# Fitting a nanobody to a virulence factor domain-containing protein

How does a flexible loop cover a surface that is part oily and part polar? On this virulence factor domain-containing protein, strands and helices present tryptophans, methionine and leucines among acids, amides and exposed backbone. A binder must bury the greasy groups without stranding the polar ones.

The target, possibly one domain of the full protein: MINIKIMYWKEIPVQILVEDSCIKRSVELDQRFQQAVDSIAMFDGSMGTDAYLDGWQWIESKSNMTLEIAIDKLTKYYNEGVPDNFVSNIRDQIKNGSRNESPGSIEKWINHDKPI

The starting nanobody: QVQLQESGGGLVQPGGSLRLSCAASGFTVSRAAMGWFRQAPGKEREFVAASAWSRGTTNYADSVKGRFTISTDNAKNTVYLQMNSLNSGDTAVYYCAANDFFYYASSREKLYHYWGQGTQVTVSS

Modelled complex:
Amino acid sequence: MINIKIMYWKEIPVQILVEDSCIKRSVELDQRFQQAVDSIAMFDGSMGTDAYLDGWQWIESKSNMTLEIAIDKLTKYYNEGVPDNFVSNIRDQIKNGSRNESPGSIEKWINHDKPI
Amino acid sequence: QVQLQESGGGLVQPGGSLRLSCAASGFTVSRAAMGWFRQAPGKEREFVAASAWSRGTTNYADSVKGRFTISTDNAKNTVYLQMNSLNSGDTAVYYCAANDFFYYASSREKLYHYWGQGTQVTVSS
């Protein structure tokens, strides 16, 4: 049994942390995710305000996978699964008022089952 | 595997100075958000200072602005807290904290997932 923590800024994932009783291990997702945070925070007016700071959170879950398998499957899920145009999609949602800022909302754009 | 080790604490007179060090292993401080927090007896742990070297940003609690300076030595993989003009309100255990892939110098304790054991700073009146 391992704990899995995914760091999000609003709906955008950036980092995976997995831990058991002995080991913590952290992996950064592809740079495009942190770049997306920067772009969307400027676009939605969060940059330089408390709204930016309030957007960061860890989302926790548990799994029976090993640490190494969990990291491999989750990084591939996000890095390969999130569409290249997801930033444009978020901007469009902001413009038309349909944006869901909750962690997990962009995962509906991934055509694969979430491994956890 | 990841370790943070604080040092440099001790007893100092009011108006004095100390420099705290936090040696990091298992990650690179230049790619991390590094923070200092402190806890006085019977009080909640509070933010002191943070840096994100990759972005060239720093953040300070209002109570320490102008007196404390956070800095890094990338060659030694170490972060420092220079504390000047110390007063009795600065007496606390000081903790080094890190998020090894975060680019913002955050005041929010919950964003740091690696922590040191702490070093005691005592300012005697």

Every structure and binding outcome here is a prediction, with no affinity measurement behind it. Numbering is sequential along each chain, not an antibody scheme. All substitutions are in the binder, and all lie in CDR3 except those at position 55, in CDR2. Each round is compared with the working design, the best so far.

## Around target Trp56 and the helices

Q: Does p.Asp100Thr + p.Tyr104Leu make the nanobody a weaker binder?

A: Yes, much weaker by prediction. Asp100 hydrogen-bonds to target Gln15 and Ser26, while Tyr104 rests against target Tyr52 and Leu53. The variant finds no reliable pose, so we cannot tell whether losing the carboxylate or the ring matters more. We keep the starting design.

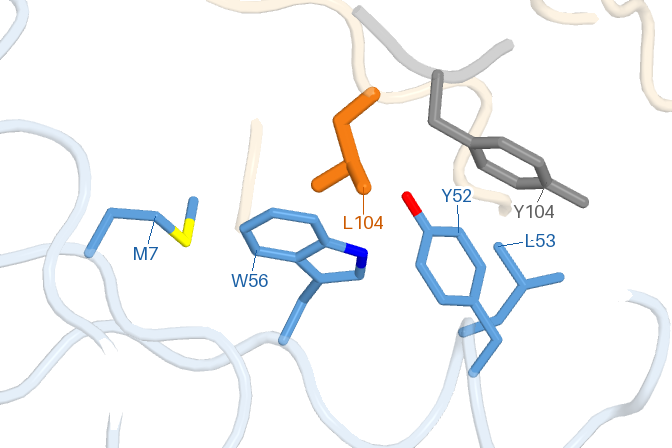
Close-up of p.Tyr104Leu near target Met7, Tyr52, Leu53 and Trp56, with the old side chain gray, the new one orange and target residues blue. Only one of the repeated predictions is pictured each time, with dashes for its possible hydrogen bonds; the description keeps to bonds found in a majority of the models.

Q: What happens to binding if we go with p.Phe102Ala + p.Lys110Glu?

A: Predicted binding improves greatly. Ala102 gives up the phenylalanine's contact with target Trp56, and Glu110 keeps the lysine's backbone hydrogen bond to target Trp58. These contacts do not explain the gain, though a smaller residue might let the loop settle. This becomes the working design.

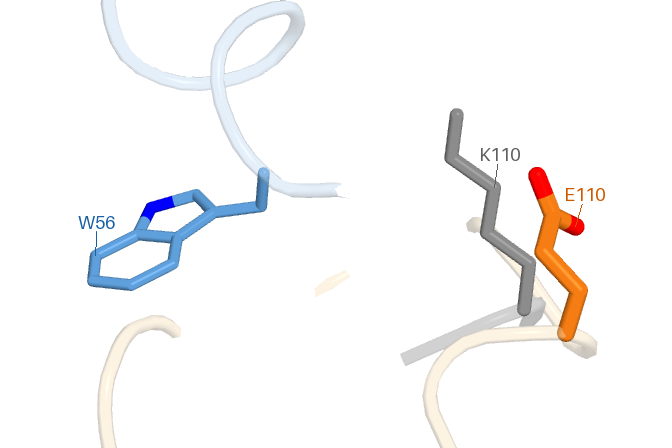
Close-up of p.Lys110Glu with target Trp56.

Q: Briefly: p.Arg108Lys + p.Glu110Ala and binding?

A: They impair it badly in the model. In the working design, Arg108 hydrogen-bonds to the backbone of target Leu53 and Trp56; lysine instead forms a salt bridge with target Asp54. Ala110 only grazes target Trp58, its backbone bond gone. Arginine's branched tip may offer a geometry that charge alone cannot replace. We keep neither substitution.

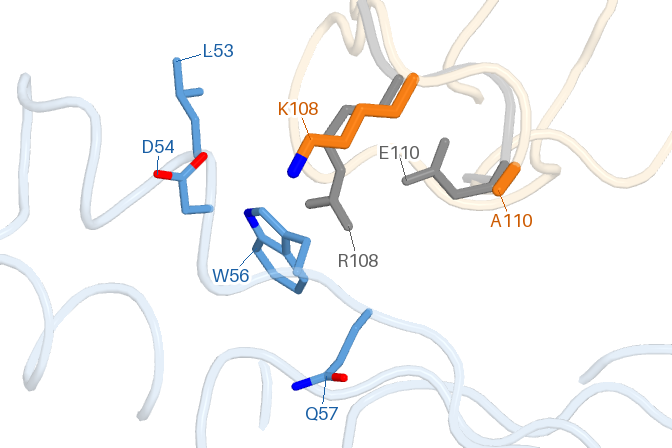
Close-up of p.Arg108Lys + p.Glu110Ala with target Leu53, Asp54, Trp56 and Gln57.

Q: Is the p.Arg55Tyr + p.Leu111Met variant predicted to strengthen or weaken binding?

A: To weaken it sharply. The salt bridge from Arg55 to target Asp38 becomes a neutral residue's hydrogen bond, while Met111 covers target Met7 and Trp56 as leucine does. The lost charge pairing is the likelier cause, and the working design stands.

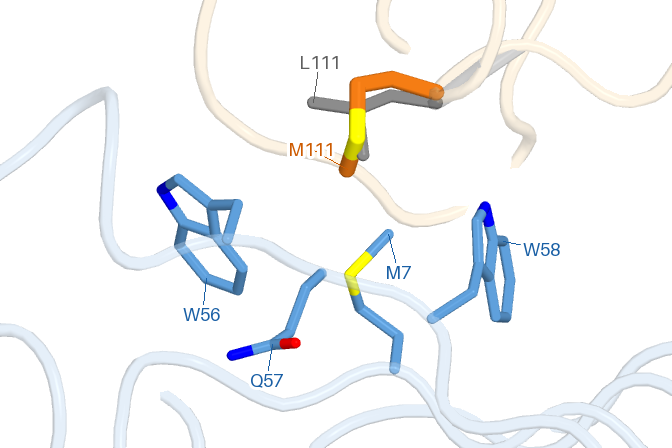
Close-up of p.Leu111Met with target Met7, Trp56, Gln57 and Trp58.

## The strands bearing target Gln15 and Ser26

Q: Tell me, does p.Phe101Asp + p.His113Arg leave binding better or worse?

A: Far worse, as computed. Phe101 lies across target Gln15, Ser26, Val27 and Glu28. His113 touches target Leu17 and bonds through its backbone to target Lys24. The variant has no dependable pose, perhaps because each new charge would sit near a like charge. We set it aside.

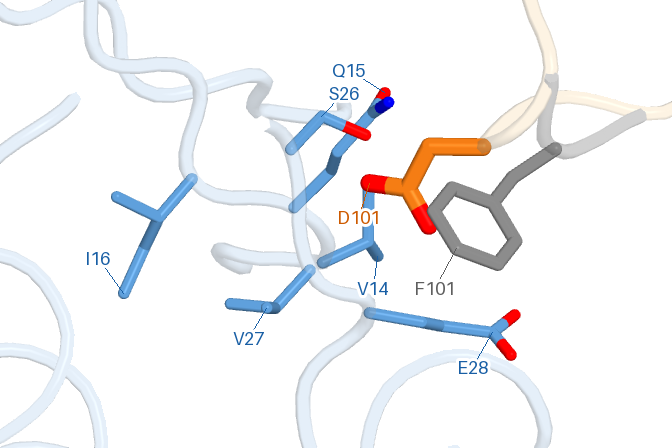
Close-up of p.Phe101Asp, laid onto the earlier design's pose, with target Gln15, Ser26, Val27 and Glu28.

Q: Does p.Phe101Gly + p.Tyr103Pro cost us anything?

A: Yes, a great deal of predicted binding. Besides the Phe101 ring, we lose Tyr103, which here contacts target Val14, Gln34 and Trp56 and hydrogen-bonds to target Gln15. No convincing pose emerges. Glycine loosens a backbone and proline constrains it, so loop shape may suffer too. Both rings stay.

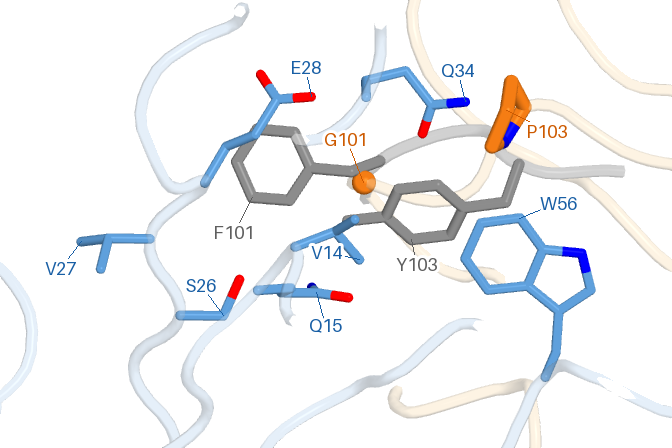
Close-up of p.Phe101Gly + p.Tyr103Pro, laid onto the earlier design's pose, with target Gln15, Glu28, Gln34 and Trp56.

Q: Does p.Phe101Leu + p.Arg108Lys make this a weaker binder?

A: Yes, the prediction is far weaker, with no settled pose. Leucine is greasy but lacks a flat face for the target's strands, and lysine may again miss arginine's backbone bonds. Either could be responsible, and neither is kept.

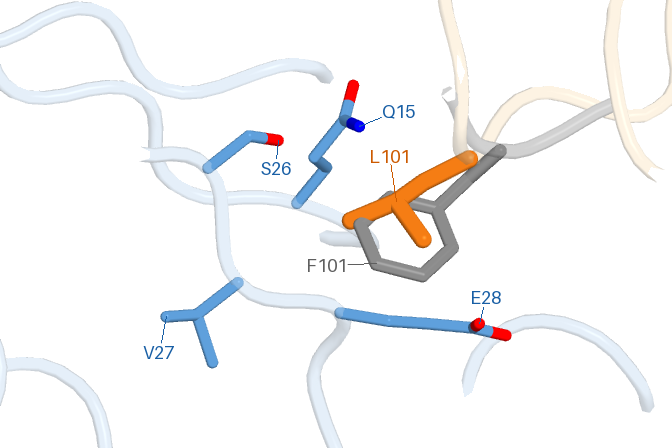
Close-up of p.Phe101Leu with target Gln15, Ser26, Val27 and Glu28.

## Target Met7, the tryptophans and their neighbours

Q: What happens if we go with p.Tyr104Phe + p.His113Asn?

A: Modelled binding improves. Without its hydroxyl, ring 104 trades target Leu53 for target Met7 and Trp56, a nonpolar patch that plausibly suits phenylalanine. Asn113 keeps the backbone bond to target Lys24 and leans on target Trp58 instead of Leu17. The pair shares the credit and enters the working design.

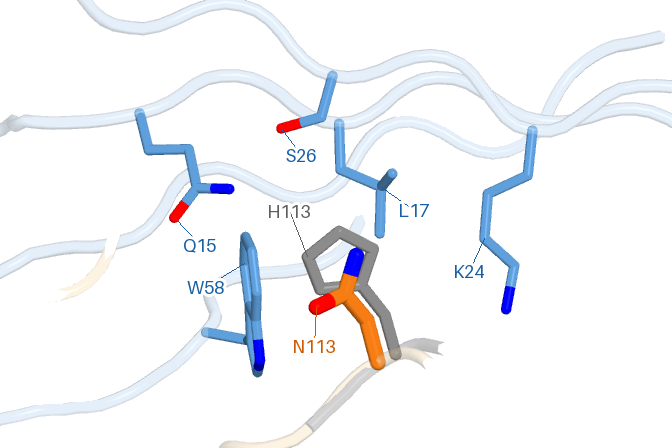
Close-up of p.His113Asn with target Leu17, Lys24 and Trp58.

Q: Briefly: p.Phe101Ser + p.Leu111Pro and binding?

A: A severe predicted loss, with no trustworthy pose. Serine is probably too small to cover the target's strands, and proline removes the leucine that reaches target Met7 and Trp56 while also restricting the loop. We discard both.

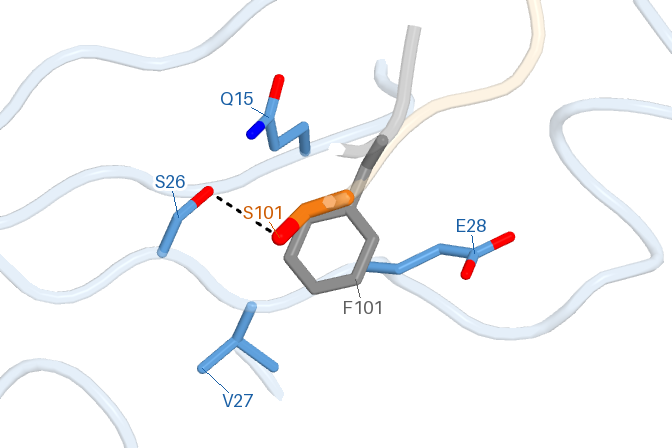
Close-up of p.Phe101Ser with target Gln15, Ser26, Val27 and Glu28.

Q: Is p.Arg55His + p.Phe104Val predicted to strengthen or weaken binding?

A: To weaken it greatly. His55 hydrogen-bonds to target Asp38 and Tyr52 but, being mostly neutral, forms no salt bridge. The shorter Val104 keeps target Trp56 and loses Met7. Both losses may contribute, and the working design stands.

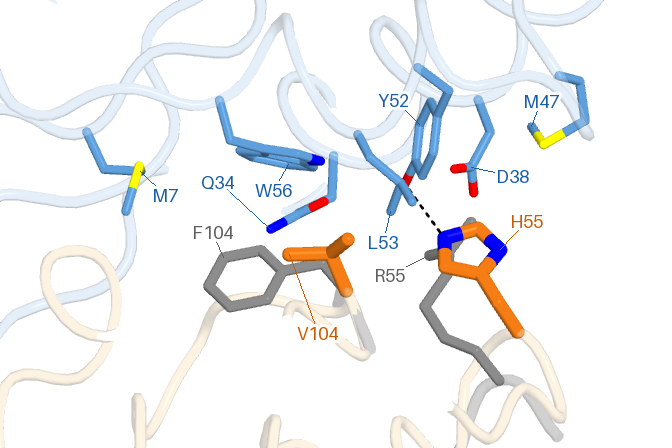
Close-up of p.Arg55His + p.Phe104Val with target Met7, Asp38, Tyr52 and Trp56.

Q: Does p.Asn99Asp + p.Leu111Asn leave binding better or worse?

A: Much worse, the model says. Residue 99 moves its hydrogen bond from target Gln15 to Trp58. Asn111 swaps leucine's packing on target Met7 and Trp56 for a bond to the Trp56 backbone and contact with Trp58.

The pose shifts as well. Binder Asp100 and Phe101 lose target Gln15, Phe101 also loses target Val27, and binder Phe47 and Asn59 meet target Leu53. Binder Asp62 comes close to the like-charged target Asp50. New hydrogen bonds apparently cannot pay for this rearrangement, so we keep neither change.

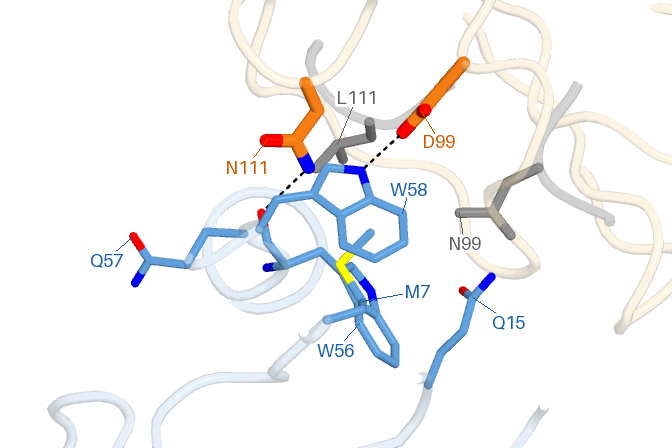
Close-up of p.Asn99Asp + p.Leu111Asn with target Met7, Gln15, Trp56 and Trp58.

## Across the strands, from target Glu28 to Trp58

Q: Does p.Phe101His + p.Phe104Tyr cost us anything?

A: Yes, predicted binding falls, though less steeply than in the previous round. His101 keeps all the phenylalanine's partners and adds a hydrogen bond to the backbone of target Ser26, suggesting that a flat ring fits here. Tyr104 touches target Trp56 but not Met7, which may account for the loss. Both phenylalanines stay.

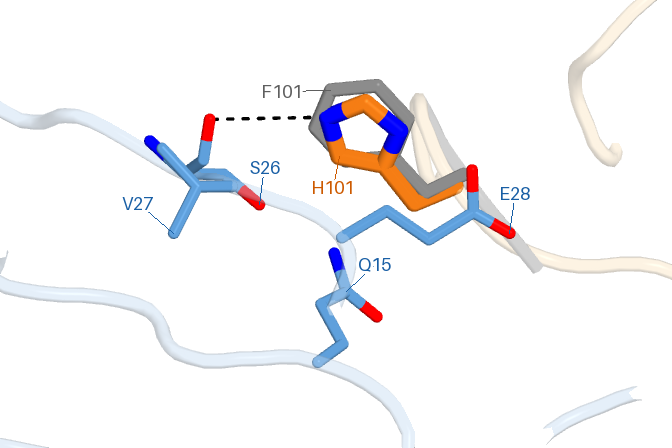
Close-up of p.Phe101His with target Gln15, Ser26, Val27 and Glu28.

Q: Does p.Tyr103Gln + p.Tyr114Lys make this a weaker binder?

A: Yes, far weaker by prediction. Tyr103 now hydrogen-bonds to target Glu28 and packs against it and Gln34; glutamine offers only a backbone bond to target Tyr52. Tyr114 rests on target Lys24, whereas lysine, possibly repelled, holds no lasting contact. Binder Ala102 reaches target Trp56, but we retain both tyrosines.

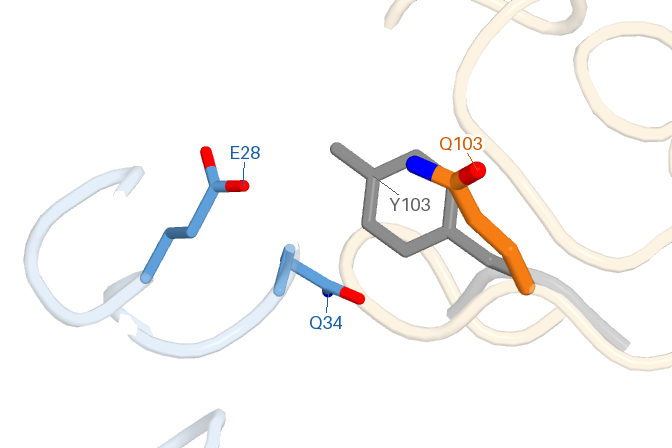
Close-up of p.Tyr103Gln with target Glu28 and Gln34.

Q: What happens if we go with p.Asn99Tyr + p.Phe101Leu?

A: Computed binding gets much weaker, and no pose is reliable. Tyrosine may crowd the spot where Asn99 bonds to target Gln15, while leucine again removes the ring over the strands. The working design is unchanged.

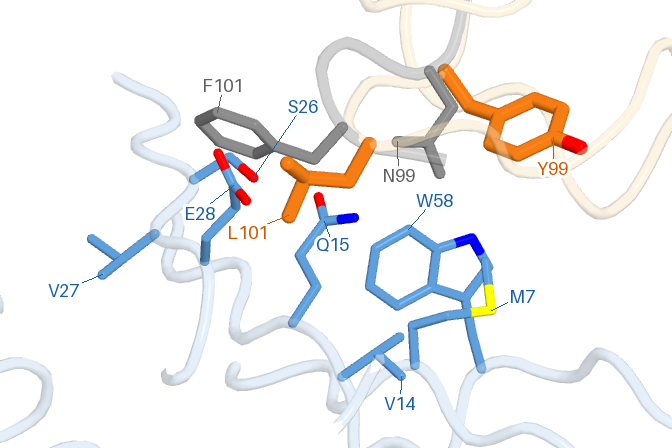
Close-up of p.Asn99Tyr + p.Phe101Leu with target Met7, Gln15, Val27, Glu28 and Trp58.

Q: Briefly: p.Asn99Val + p.Asn113Thr and binding?

A: They improve it in the model. Val99 gives up the hydrogen bond to target Gln15 and just brushes that residue, Met7 and Trp58. Binder Asp100 and Phe101 replace their earlier Gln15 contacts with backbone hydrogen bonds. Thr113 adds target Leu17 to its contacts with Trp58 and Lys24, although binder Glu110 loses its bond to Trp58. Both new side chains branch near the backbone, which may favor an extended loop. We carry both forward.

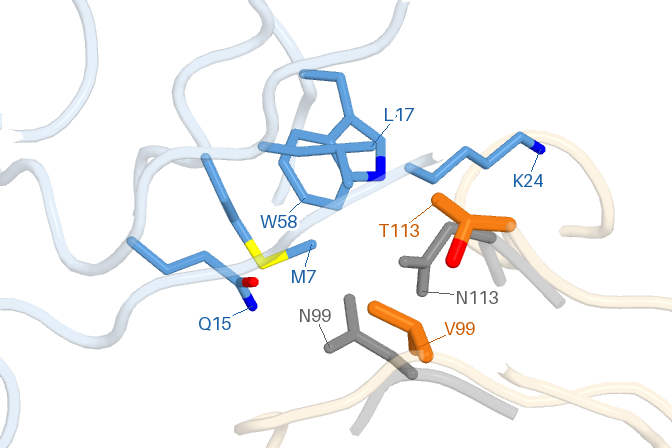
Close-up of p.Asn99Val + p.Asn113Thr with target Met7, Gln15, Leu17, Lys24 and Trp58.

Q: Is p.Val99Phe + p.Phe104Met predicted to strengthen or weaken binding?

A: To weaken it sharply. Phe99 packs against target Met7, while Met104 leaves Met7 for target Leu53 and keeps Trp56. Binder Phe101 returns to packing on target Gln15 and loses its backbone bond there. Bulk at 99 may disturb the loop, or methionine may replace the ring poorly. Neither is kept.

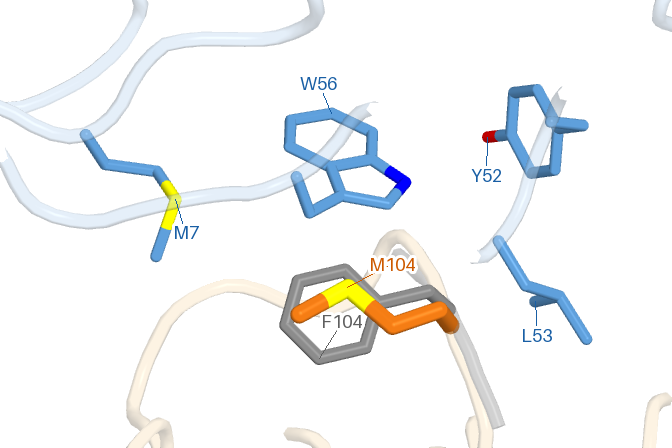
Close-up of p.Phe104Met with target Met7, Tyr52, Leu53 and Trp56.

## The whole interface

The best design carries p.Asn99Val + p.Phe102Ala + p.Tyr104Phe + p.Lys110Glu + p.Asn113Thr, the last at a position that begins as histidine. It is predicted to bind far better than the start, with a confidently modelled interface.

Its sequence: QVQLQESGGGLVQPGGSLRLSCAASGFTVSRAAMGWFRQAPGKEREFVAASAWSRGTTNYADSVKGRFTISTDNAKNTVYLQMNSLNSGDTAVYYCAAVDFAYFASSREELYTYWGQGTQVTVSS

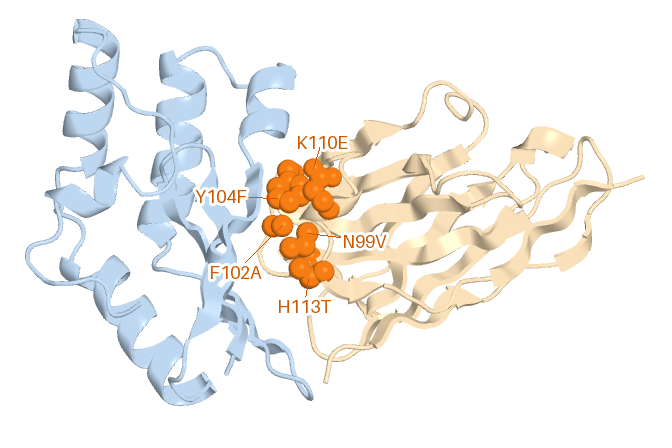
The final complex, with the target pale blue, the binder pale orange and side chains that differ from the start as orange spheres.

So what does this target want? Substitutions always come in pairs here, so each single-position preference is an inference.

The predictions favor flat rings on the binder: Phe101 across target Ser26 to Glu28, Phe104 on target Met7 and Trp56, Tyr103 bonding to target Glu28, and Tyr114 against target Lys24. They favor a nonpolar Leu111 beside target Trp56, Arg55 paired with target Asp38, and Arg108 reaching the backbone of target Leu53 and Trp56. Compact residues suit binder positions 99, 102 and 113, and glutamate is accepted at 110. Backbone bonds from binder positions 100, 101, 111 and 113 fasten the loop to target Gln15, Trp58 and Lys24.

The predictions disfavor non-aromatic residues at binder positions 101, 103 and 104, bulky rings at 99, proline or asparagine at 111, replacement of either interface arginine, and positive charge beside target Lys24.